Substitutions in a minibinder against pyridoxamine 5'-phosphate oxidase

A tryptophan on a surface loop stands out at this site on pyridoxamine 5'-phosphate oxidase from the Terrabacteria group, among neighbors that include prolines, a glutamate and several basic residues. All structures and outcomes here were computed, and remain plausible predictions untested by experiment.

Target sequence, possibly one domain of the enzyme: MSWRDLEAGAPDLAREGWARFARTKVALLGTIRQDGSPRISPIEPYIIAGELVVGVMPSPKLDDLRRDPRCVLHSSVSDIDGSEGEFKVHARAMRTDDPALLNADGTWWAGREPDRVGVFSVEIDEAVLITWSTDQARMTTSRWSRAAGHREATRTYP

Starting binder: MKTELEKEQEEFIKENLEMIDERMEHIKENGGIKDKDDYEYLYSLFYNDMEDDFYEIFGKNID

Here is the predicted structure of the unmutated complex.
Amino acid sequence: MSWRDLEAGAPDLAREGWARFARTKVALLGTIRQDGSPRISPIEPYIIAGELVVGVMPSPKLDDLRRDPRCVLHSSVSDIDGSEGEFKVHARAMRTDDPALLNADGTWWAGREPDRVGVFSVEIDEAVLITWSTDQARMTTSRWSRAAGHREATRTYP
Amino acid sequence: MKTELEKEQEEFIKENLEMIDERMEHIKENGGIKDKDDYEYLYSLFYNDMEDDFYEIFGKNID
């Protein structure tokens, strides 16, 4: 599903999830190496025309995605008390040649030759938001996927 | 005299440093850098990512 689909299916989750990606402008991208082991790389997520989009330079992570599109985007972790919460998407990064995504204003790749960057539309399989209320000692996990819909659980934490 | 491998290594570093600079400028223009500490942190993320890529491709550390 696209980011627009996530917004339609779980608008509060989408808004709060984007806030976590947007706070630092940099997310962590998980990809699959040739030997099946994980790779974590910093990447800037964008929302362009209702799609979650990343641009990737020639690199081992580009080779990973060409071989196997499965990925995770996770919000950066920057505080030690956990109050910022976490957002992640389990996804497939699909390479795109769509001119609207390749030439989008405000991206670092706009105007570059197509063979010098891989632009990927992130097709979301599941979105997960984890928030923590220190005042109430509660942790909420909010999930959305096309198959299961929006699901939410709250527990005491610590 | 530089070997073809050494030229490839230098070009990799040059291109990646140019892209790090551009990515940092875009983050800064979009309000993602509030102070010098933010700048140094984000720059180190991208630089370390380049170092890790370099090591995987060439079998040695930058320098």
């Amino acid at each position: 599903m696209s980011w627009r689909d996530l917004e339609a299916g779980a608008p509060d989750l989408a808004r709060e999830g984007w806030a976590r990606f947007a706070r630092t402008k940099v997310a962590l991208l998980g990809t699959i190496r040739q030997d099946g082991s994980p790779r974590i790389s910093p990447i800037e997520p964008y929302i362009i025309a209702g799609e979650l989009v990343v641009g990737v330079m020639p690199s081992p992570k580009l080779d990973d995605l060409r071989r196997d599109p499965r990925c995770v985007l996770h919000s950066s972790v920057s505080d030690i008390d956990g109050s910022e919460g976490e957002f992640k998407v389990h996804a497939r990064a699909m390479r795109t040649d769509d001119p609207a995504l390749l030439n989008a204003d405000g991206t670092w790749w706009a105007g570059r030759e197509p063979d010098r960057v891989g632009v990927f539309s992130v097709e979301i399989d599941e979105a997960v938001l984890i928030t923590w209320s220190t005042d109430q000692a509660r942790m909420t996990t909010s999930r959305w996927s096309r198959a299961a819909g929006h699901r939410e659980a709250t527990r005491t934490y610590p | 005299m530089k070997t073809e491998l050494e030229k490839e290594q230098e070009e990799f570093i040059k291109e990646n440093l140019e892209m790090i600079d551009e990515r940092m400028e875009h983050i800064k223009e979009n309000g993602g850098i509030k102070d010098k500490d933010d700048y140094e942190y984000l720059y180190s993320l991208f630089y370390n990512d380049m170092e890790d890529d370099f090591y995987e491709i060439f079998g040695k550390n930058i320098d």

The 63-residue binder met the target with two helices. Each trial was made on, and compared with, the current lead, initially the starting binder. Substitutions always refer to the binder.

The first trial, I27N, replaced a first-helix isoleucine that rested against target Lys25 and Glu44. Predicted binding was much weaker. Asn27 hydrogen-bonded to Glu44, but the Lys25 contact vanished, and binder Leu42 left target Val26. The polar bond probably could not repay the lost hydrophobic packing.

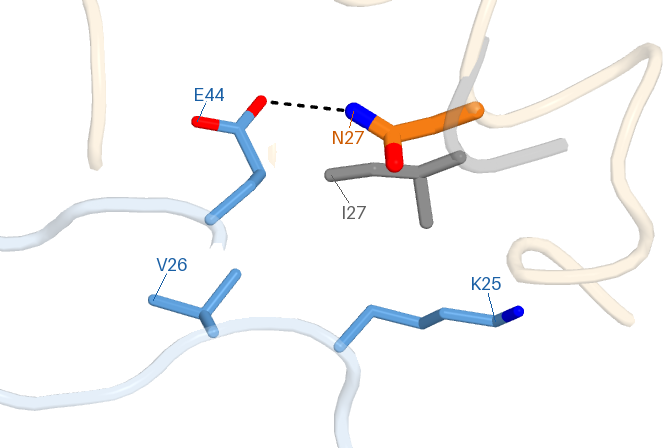
I27N with target Lys25, Val26 and Glu44; in the close-ups, the old side chain is gray, the new one orange and the target's residues blue. Here and below, any dashes link polar atoms that lie close in one sampled model; the discussion ignores those that don't recur across predictions.

E56A shortened a second-helix glutamate that formed salt bridges with target Arg33 and Arg39 and touched Pro60. Predicted affinity held steady. Ala56 kept the proline contact, and binder Asp49 gained a hydrogen bond to target Ser41. The salt bridges apparently contributed little.

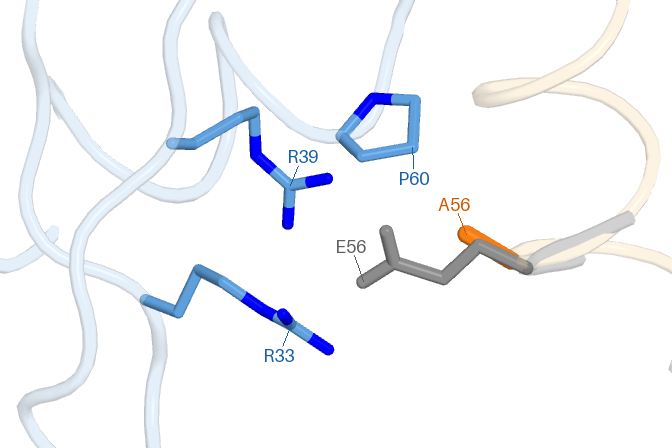
E56A with target Arg33, Arg39 and Pro60.

R23A + E56I altered that glutamate along with the binder's first-helix Arg23, which paired with target Glu44 and lay against Trp108. The variant was a far poorer predicted binder and could not be placed reliably on the target. Since position 56 had tolerated alanine, losing the arginine was the likelier cause, though neither substitution was isolated.

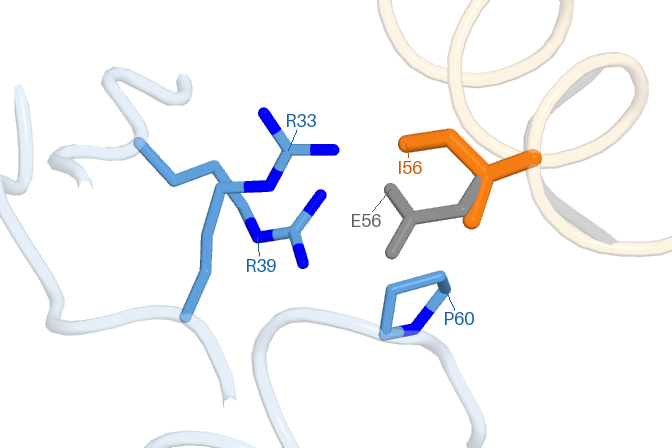
E56I with target Arg33, Arg39 and Pro60, the variant overlaid on the earlier design's pose.

L45R exchanged a second-helix leucine in contact with target Pro42. Predicted affinity fell sharply. Arg45 only grazed target Leu28, Pro42 and Ser76, suggesting that a long, charged side chain fitted this largely nonpolar spot badly.

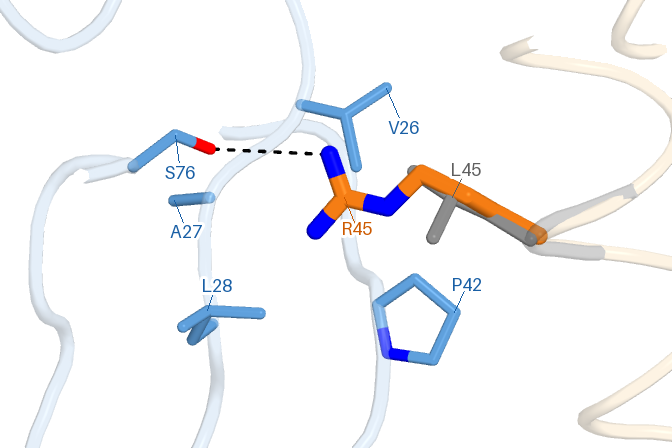
L45R with target Val26, Leu28, Pro42 and Ser76.

E15D trimmed a first-helix glutamate paired with target Arg116. Predicted binding was essentially unchanged. Asp15 retained the salt bridge, so either acid seemed able to reach, and binder His26 picked up a contact with target Gly106.

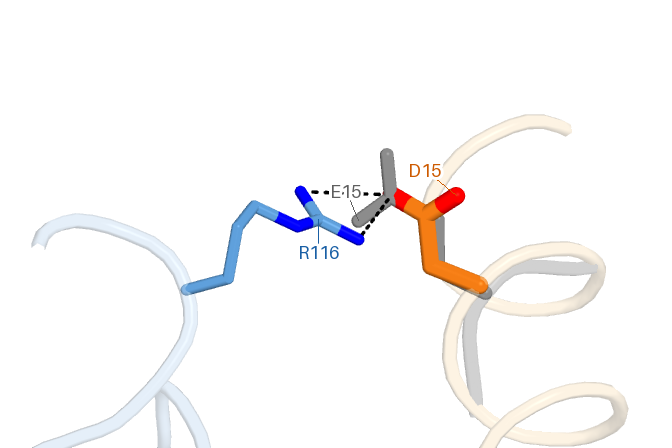
E15D with target Arg116.

D49T replaced a second-helix aspartate that touched target Pro42 and paired with Lys61. This gave a poorer predicted binder. Thr49 kept the proline contact, but both it and binder Asp53 lacked a salt bridge to Lys61, and binder Arg23 packed less against Glu44. New contacts from binder His26 to target Tyr46 and Gly106 apparently did not offset the lost charge pairing.

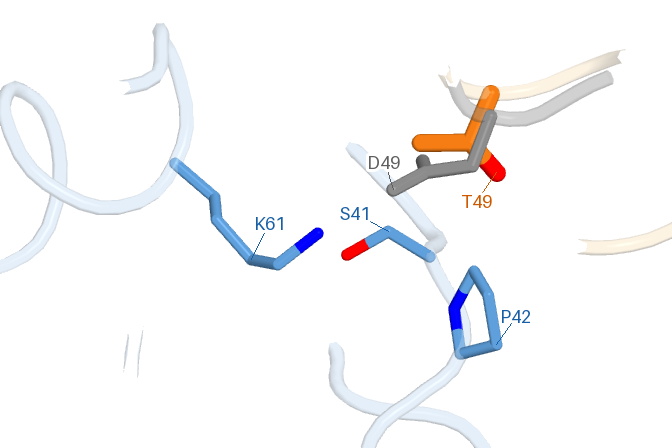
D49T with target Ser41, Pro42 and Lys61.

N30S + E56K changed a first-helix asparagine that brushed target Lys25 and Gly106, and the glutamate facing target Arg33 and Arg39. Predicted affinity fell. Ser30 lay against Lys25 and shared a backbone hydrogen bond with it, while Lys56 brought positive charge close to Arg33. Repulsion was a plausible cause, but the two effects were not separated.

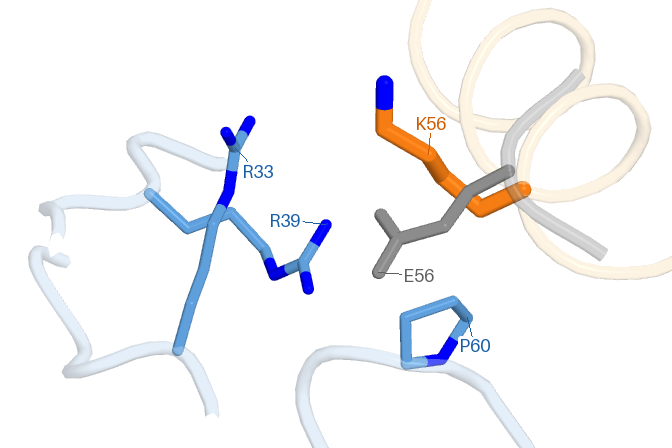
E56K with target Arg33, Arg39 and Pro60.

E56D put a shorter acid in place of the same arginine-paired glutamate. The variant was a comparable predicted binder. Asp56 preserved the salt bridges and the contact with target Pro60, as might be expected of so conservative an exchange.

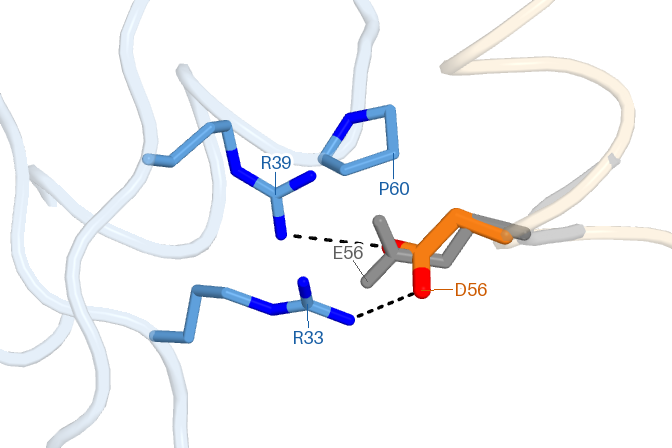
E56D with target Arg33, Arg39 and Pro60.

E15D + I27L altered the partner of target Arg116 and the isoleucine beside target Lys25 and Glu44. Predicted affinity stayed level. Asp15 now only skimmed target Met57 and Arg116, and Leu27 settled against Lys25 and Val26. Set beside I27N, this suggested that hydrophobicity mattered more than exact shape at position 27.

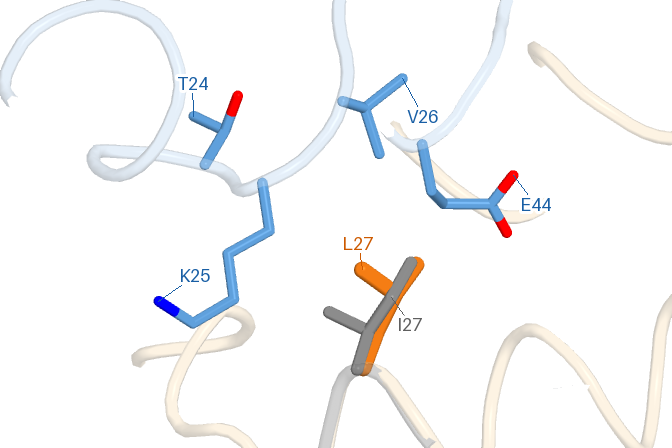
I27L with target Thr24, Lys25, Val26 and Glu44.

R23L + E56S removed both the arginine that engaged target Glu44 and Trp108 and the acid that engaged Arg33 and Arg39. Predicted binding was far weaker, and the model found no dependable arrangement for the complex. Suspicion again fell on position 23, where leucine offered bulk but no charge.

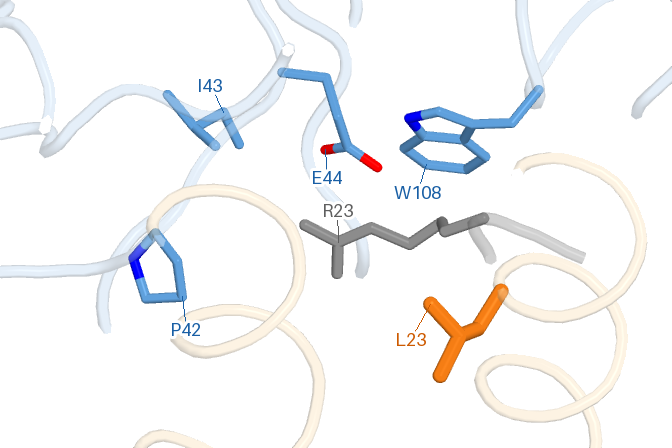
R23L with target Pro42, Ile43, Glu44 and Trp108, the variant overlaid on the earlier design's pose.

R23E, made alone, reversed the charge of that binder arginine beside target Glu44 and Trp108. Predicted affinity fell steeply. Glu23 still touched the tryptophan but set one acid next to another, and binder Phe46 shifted from Glu44 to target Val26. Together with the alanine and leucine variants, this pointed to a need for positive charge here.

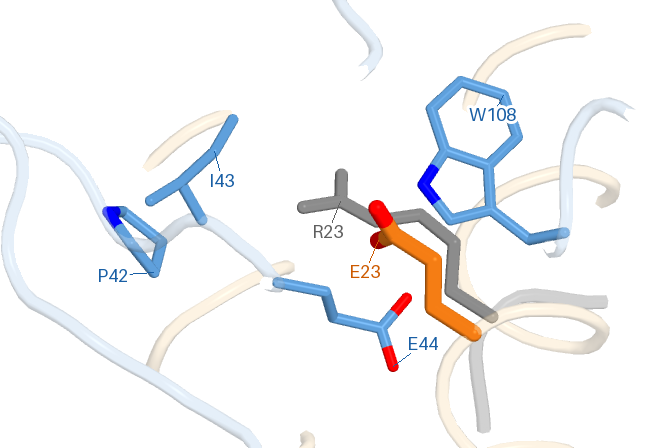
R23E with target Pro42, Ile43, Glu44 and Trp108.

H26M + L42I replaced a first-helix histidine lying against target Thr107 and Trp108 and a second-helix leucine touching target Val26. Predicted binding was stronger, and the variant became the current lead. Met26 spread across Gly106, Thr107 and Trp108, Ile42 made only glancing contact with Thr24 and Val26, and binder Asn30 gained a hydrogen bond to the Gly106 backbone. Flexible, nonpolar methionine may have fitted the loop more closely, although neither substitution could be credited alone.

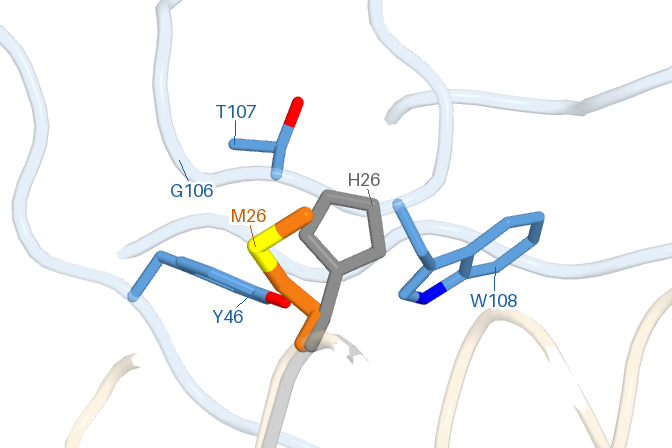
H26M with target Tyr46, Gly106, Thr107 and Trp108.

E56A was then tried on this background, where the glutamate still met target Arg33, Arg39 and Pro60. Predicted affinity did not move appreciably. Ala56 retained only the proline contact, again implying that these salt bridges were dispensable.

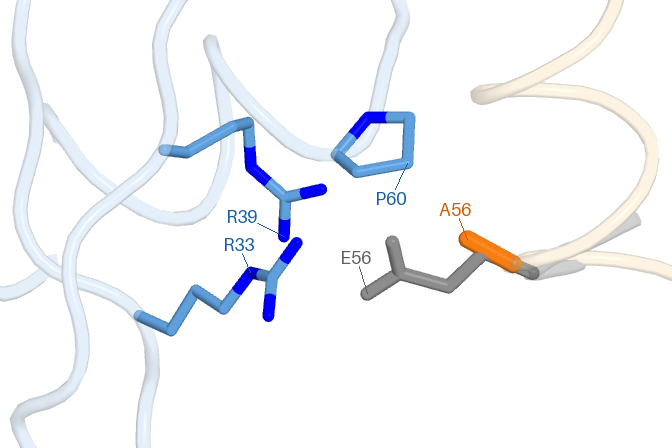
E56A with target Arg33, Arg39 and Pro60.

L45Y + F46H changed adjacent second-helix residues, the leucine on target Pro42 and a phenylalanine spanning target Val26, Pro42 and Glu44. The result was a much poorer predicted binder. Both new rings touched Pro42, and His46 hydrogen-bonded to Glu44 but did not reach Val26. Added polarity or tyrosine's bulk may have spoiled the hydrophobic fit; the trial could not tell which.

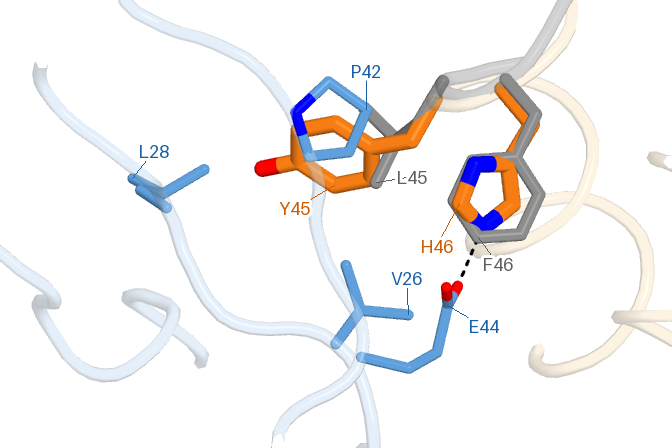
L45Y + F46H with target Val26, Leu28, Pro42 and Glu44.

N30Q lengthened the asparagine that was hydrogen-bonded to the backbone of target Gly106. Predicted affinity rose, and the substitution was carried forward with H26M + L42I. Gln30 kept that bond while adding packing and a backbone hydrogen bond with target Lys25. Elsewhere, binder Ile27 reached target Val26 and binder Asp49 bonded to target Ser41. The extra methylene probably let one residue engage two target loops.

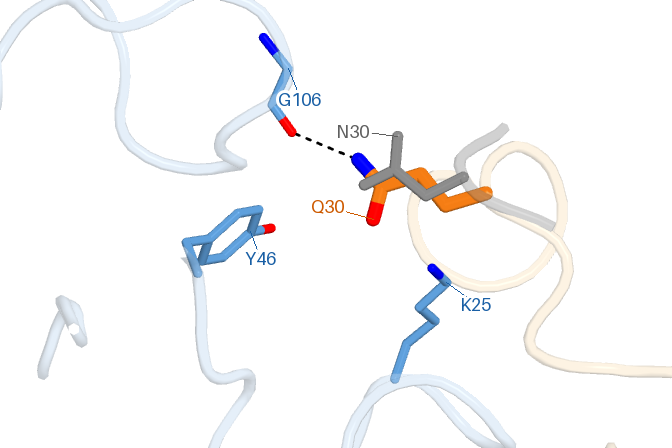
N30Q with target Lys25, Tyr46 and Gly106.

I57E placed an acid where a second-helix isoleucine had touched target Pro60. Predicted binding was about the same. Glu57 found no lasting partner, and binder Lys34 no longer sat near the like charge of the target's Arg23. The isoleucine's contact seemed peripheral.

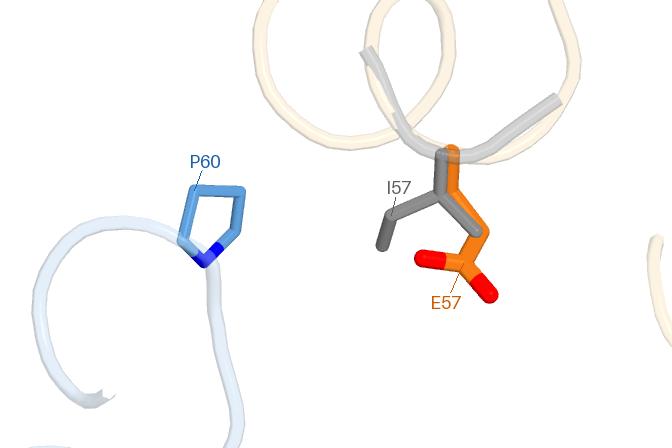
I57E with target Pro60.

G32Q + D53Q replaced a loop glycine that skirted target Arg23, Thr24 and Lys25, and a second-helix aspartate that touched target Pro60 and paired with Lys61. Predicted binding was markedly weaker. Gln32 lay against the target's Arg23, with a hydrogen bond between their backbones. Gln53 kept Pro60 but lost the salt bridge, and binder Asp49 lost its bond to Ser41. Either the missing charge or strain in a loop deprived of glycine could have been responsible.

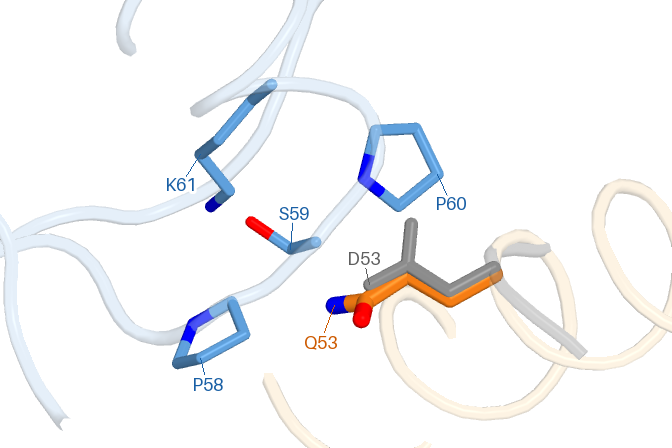
D53Q with target Pro58, Ser59, Pro60 and Lys61.

R23K put lysine in place of the binder arginine that met target Glu44 and Trp108. The variant was a similar predicted binder. Lys23 maintained both interactions, supporting the inference that positive charge was the main requirement. Binder Asp38 paired with the target's Arg23 and binder Ile42 met target Thr24, while binder Ile27 left Glu44. The bridge from binder Asp53 to target Lys61 also lapsed, so it was apparently not essential.

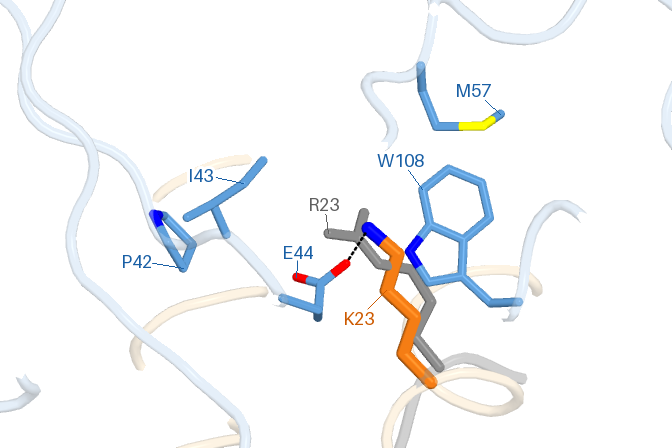
R23K with target Pro42, Ile43, Glu44 and Trp108.

D49P replaced the aspartate that hydrogen-bonded to target Ser41, touched Pro42 and paired with Lys61. Predicted affinity fell a long way. Pro49 retained only the Pro42 contact, and binder Asp53 also lost Lys61. As with threonine, the missing acid probably hurt, and proline may additionally have distorted the helix.

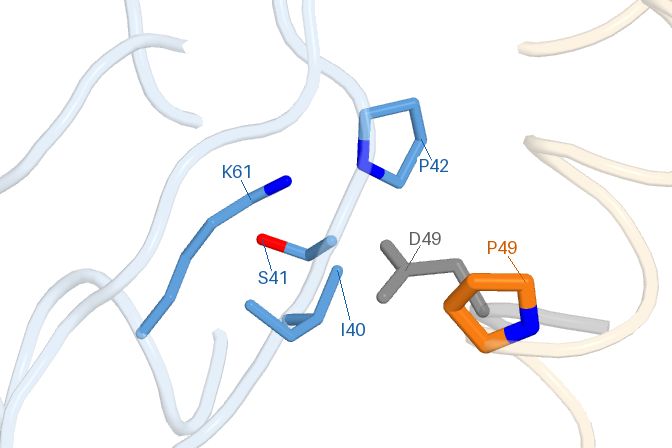
D49P with target Ile40, Ser41, Pro42 and Lys61.

The best design overall carried H26M + N30Q + L42I. It was a far better predicted binder than the starting sequence, and its interface was modelled with confidence.

Final binder: MKTELEKEQEEFIKENLEMIDERMEMIKEQGGIKDKDDYEYIYSLFYNDMEDDFYEIFGKNID

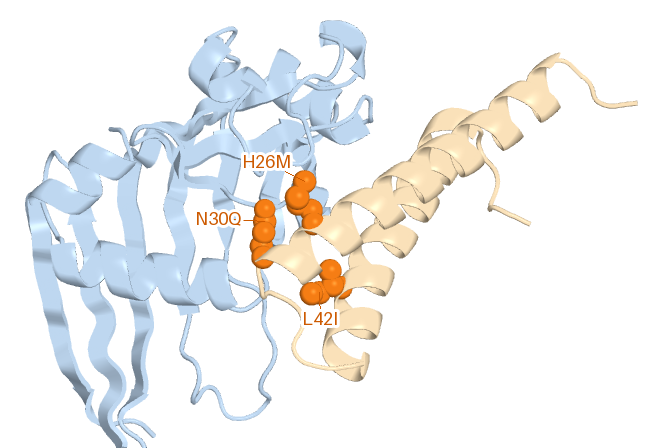
The whole final complex, with the target pale blue, the binder pale orange and the side chains that differ from the start shown as orange spheres.

On the binder's first helix, the predictions favored arginine or lysine at position 23, pairing with target Glu44 beside Trp108, and isoleucine or leucine at 27, near target Lys25 and Val26. They also favored glutamine at 30, linking target Lys25 and Gly106, and methionine at 26 along the Trp108 loop, the latter tested only together with isoleucine at 42. On the second helix, they favored hydrophobic Leu45 and Phe46 over target Pro42, and aspartate at 49 facing target Ser41 and Lys61. Binder Met19, resting against target Met57, Trp108 and Arg112, was never varied.

Binder positions 15, 56 and 57 were more permissive in the predictions, although lysine at 56, near target Arg33, remained suspect. The models argued against losing the positive charge at 23, making 27, 45 or 46 more polar, removing the acid at 49 or putting proline there, and changing binder Gly32 and Asp53 together.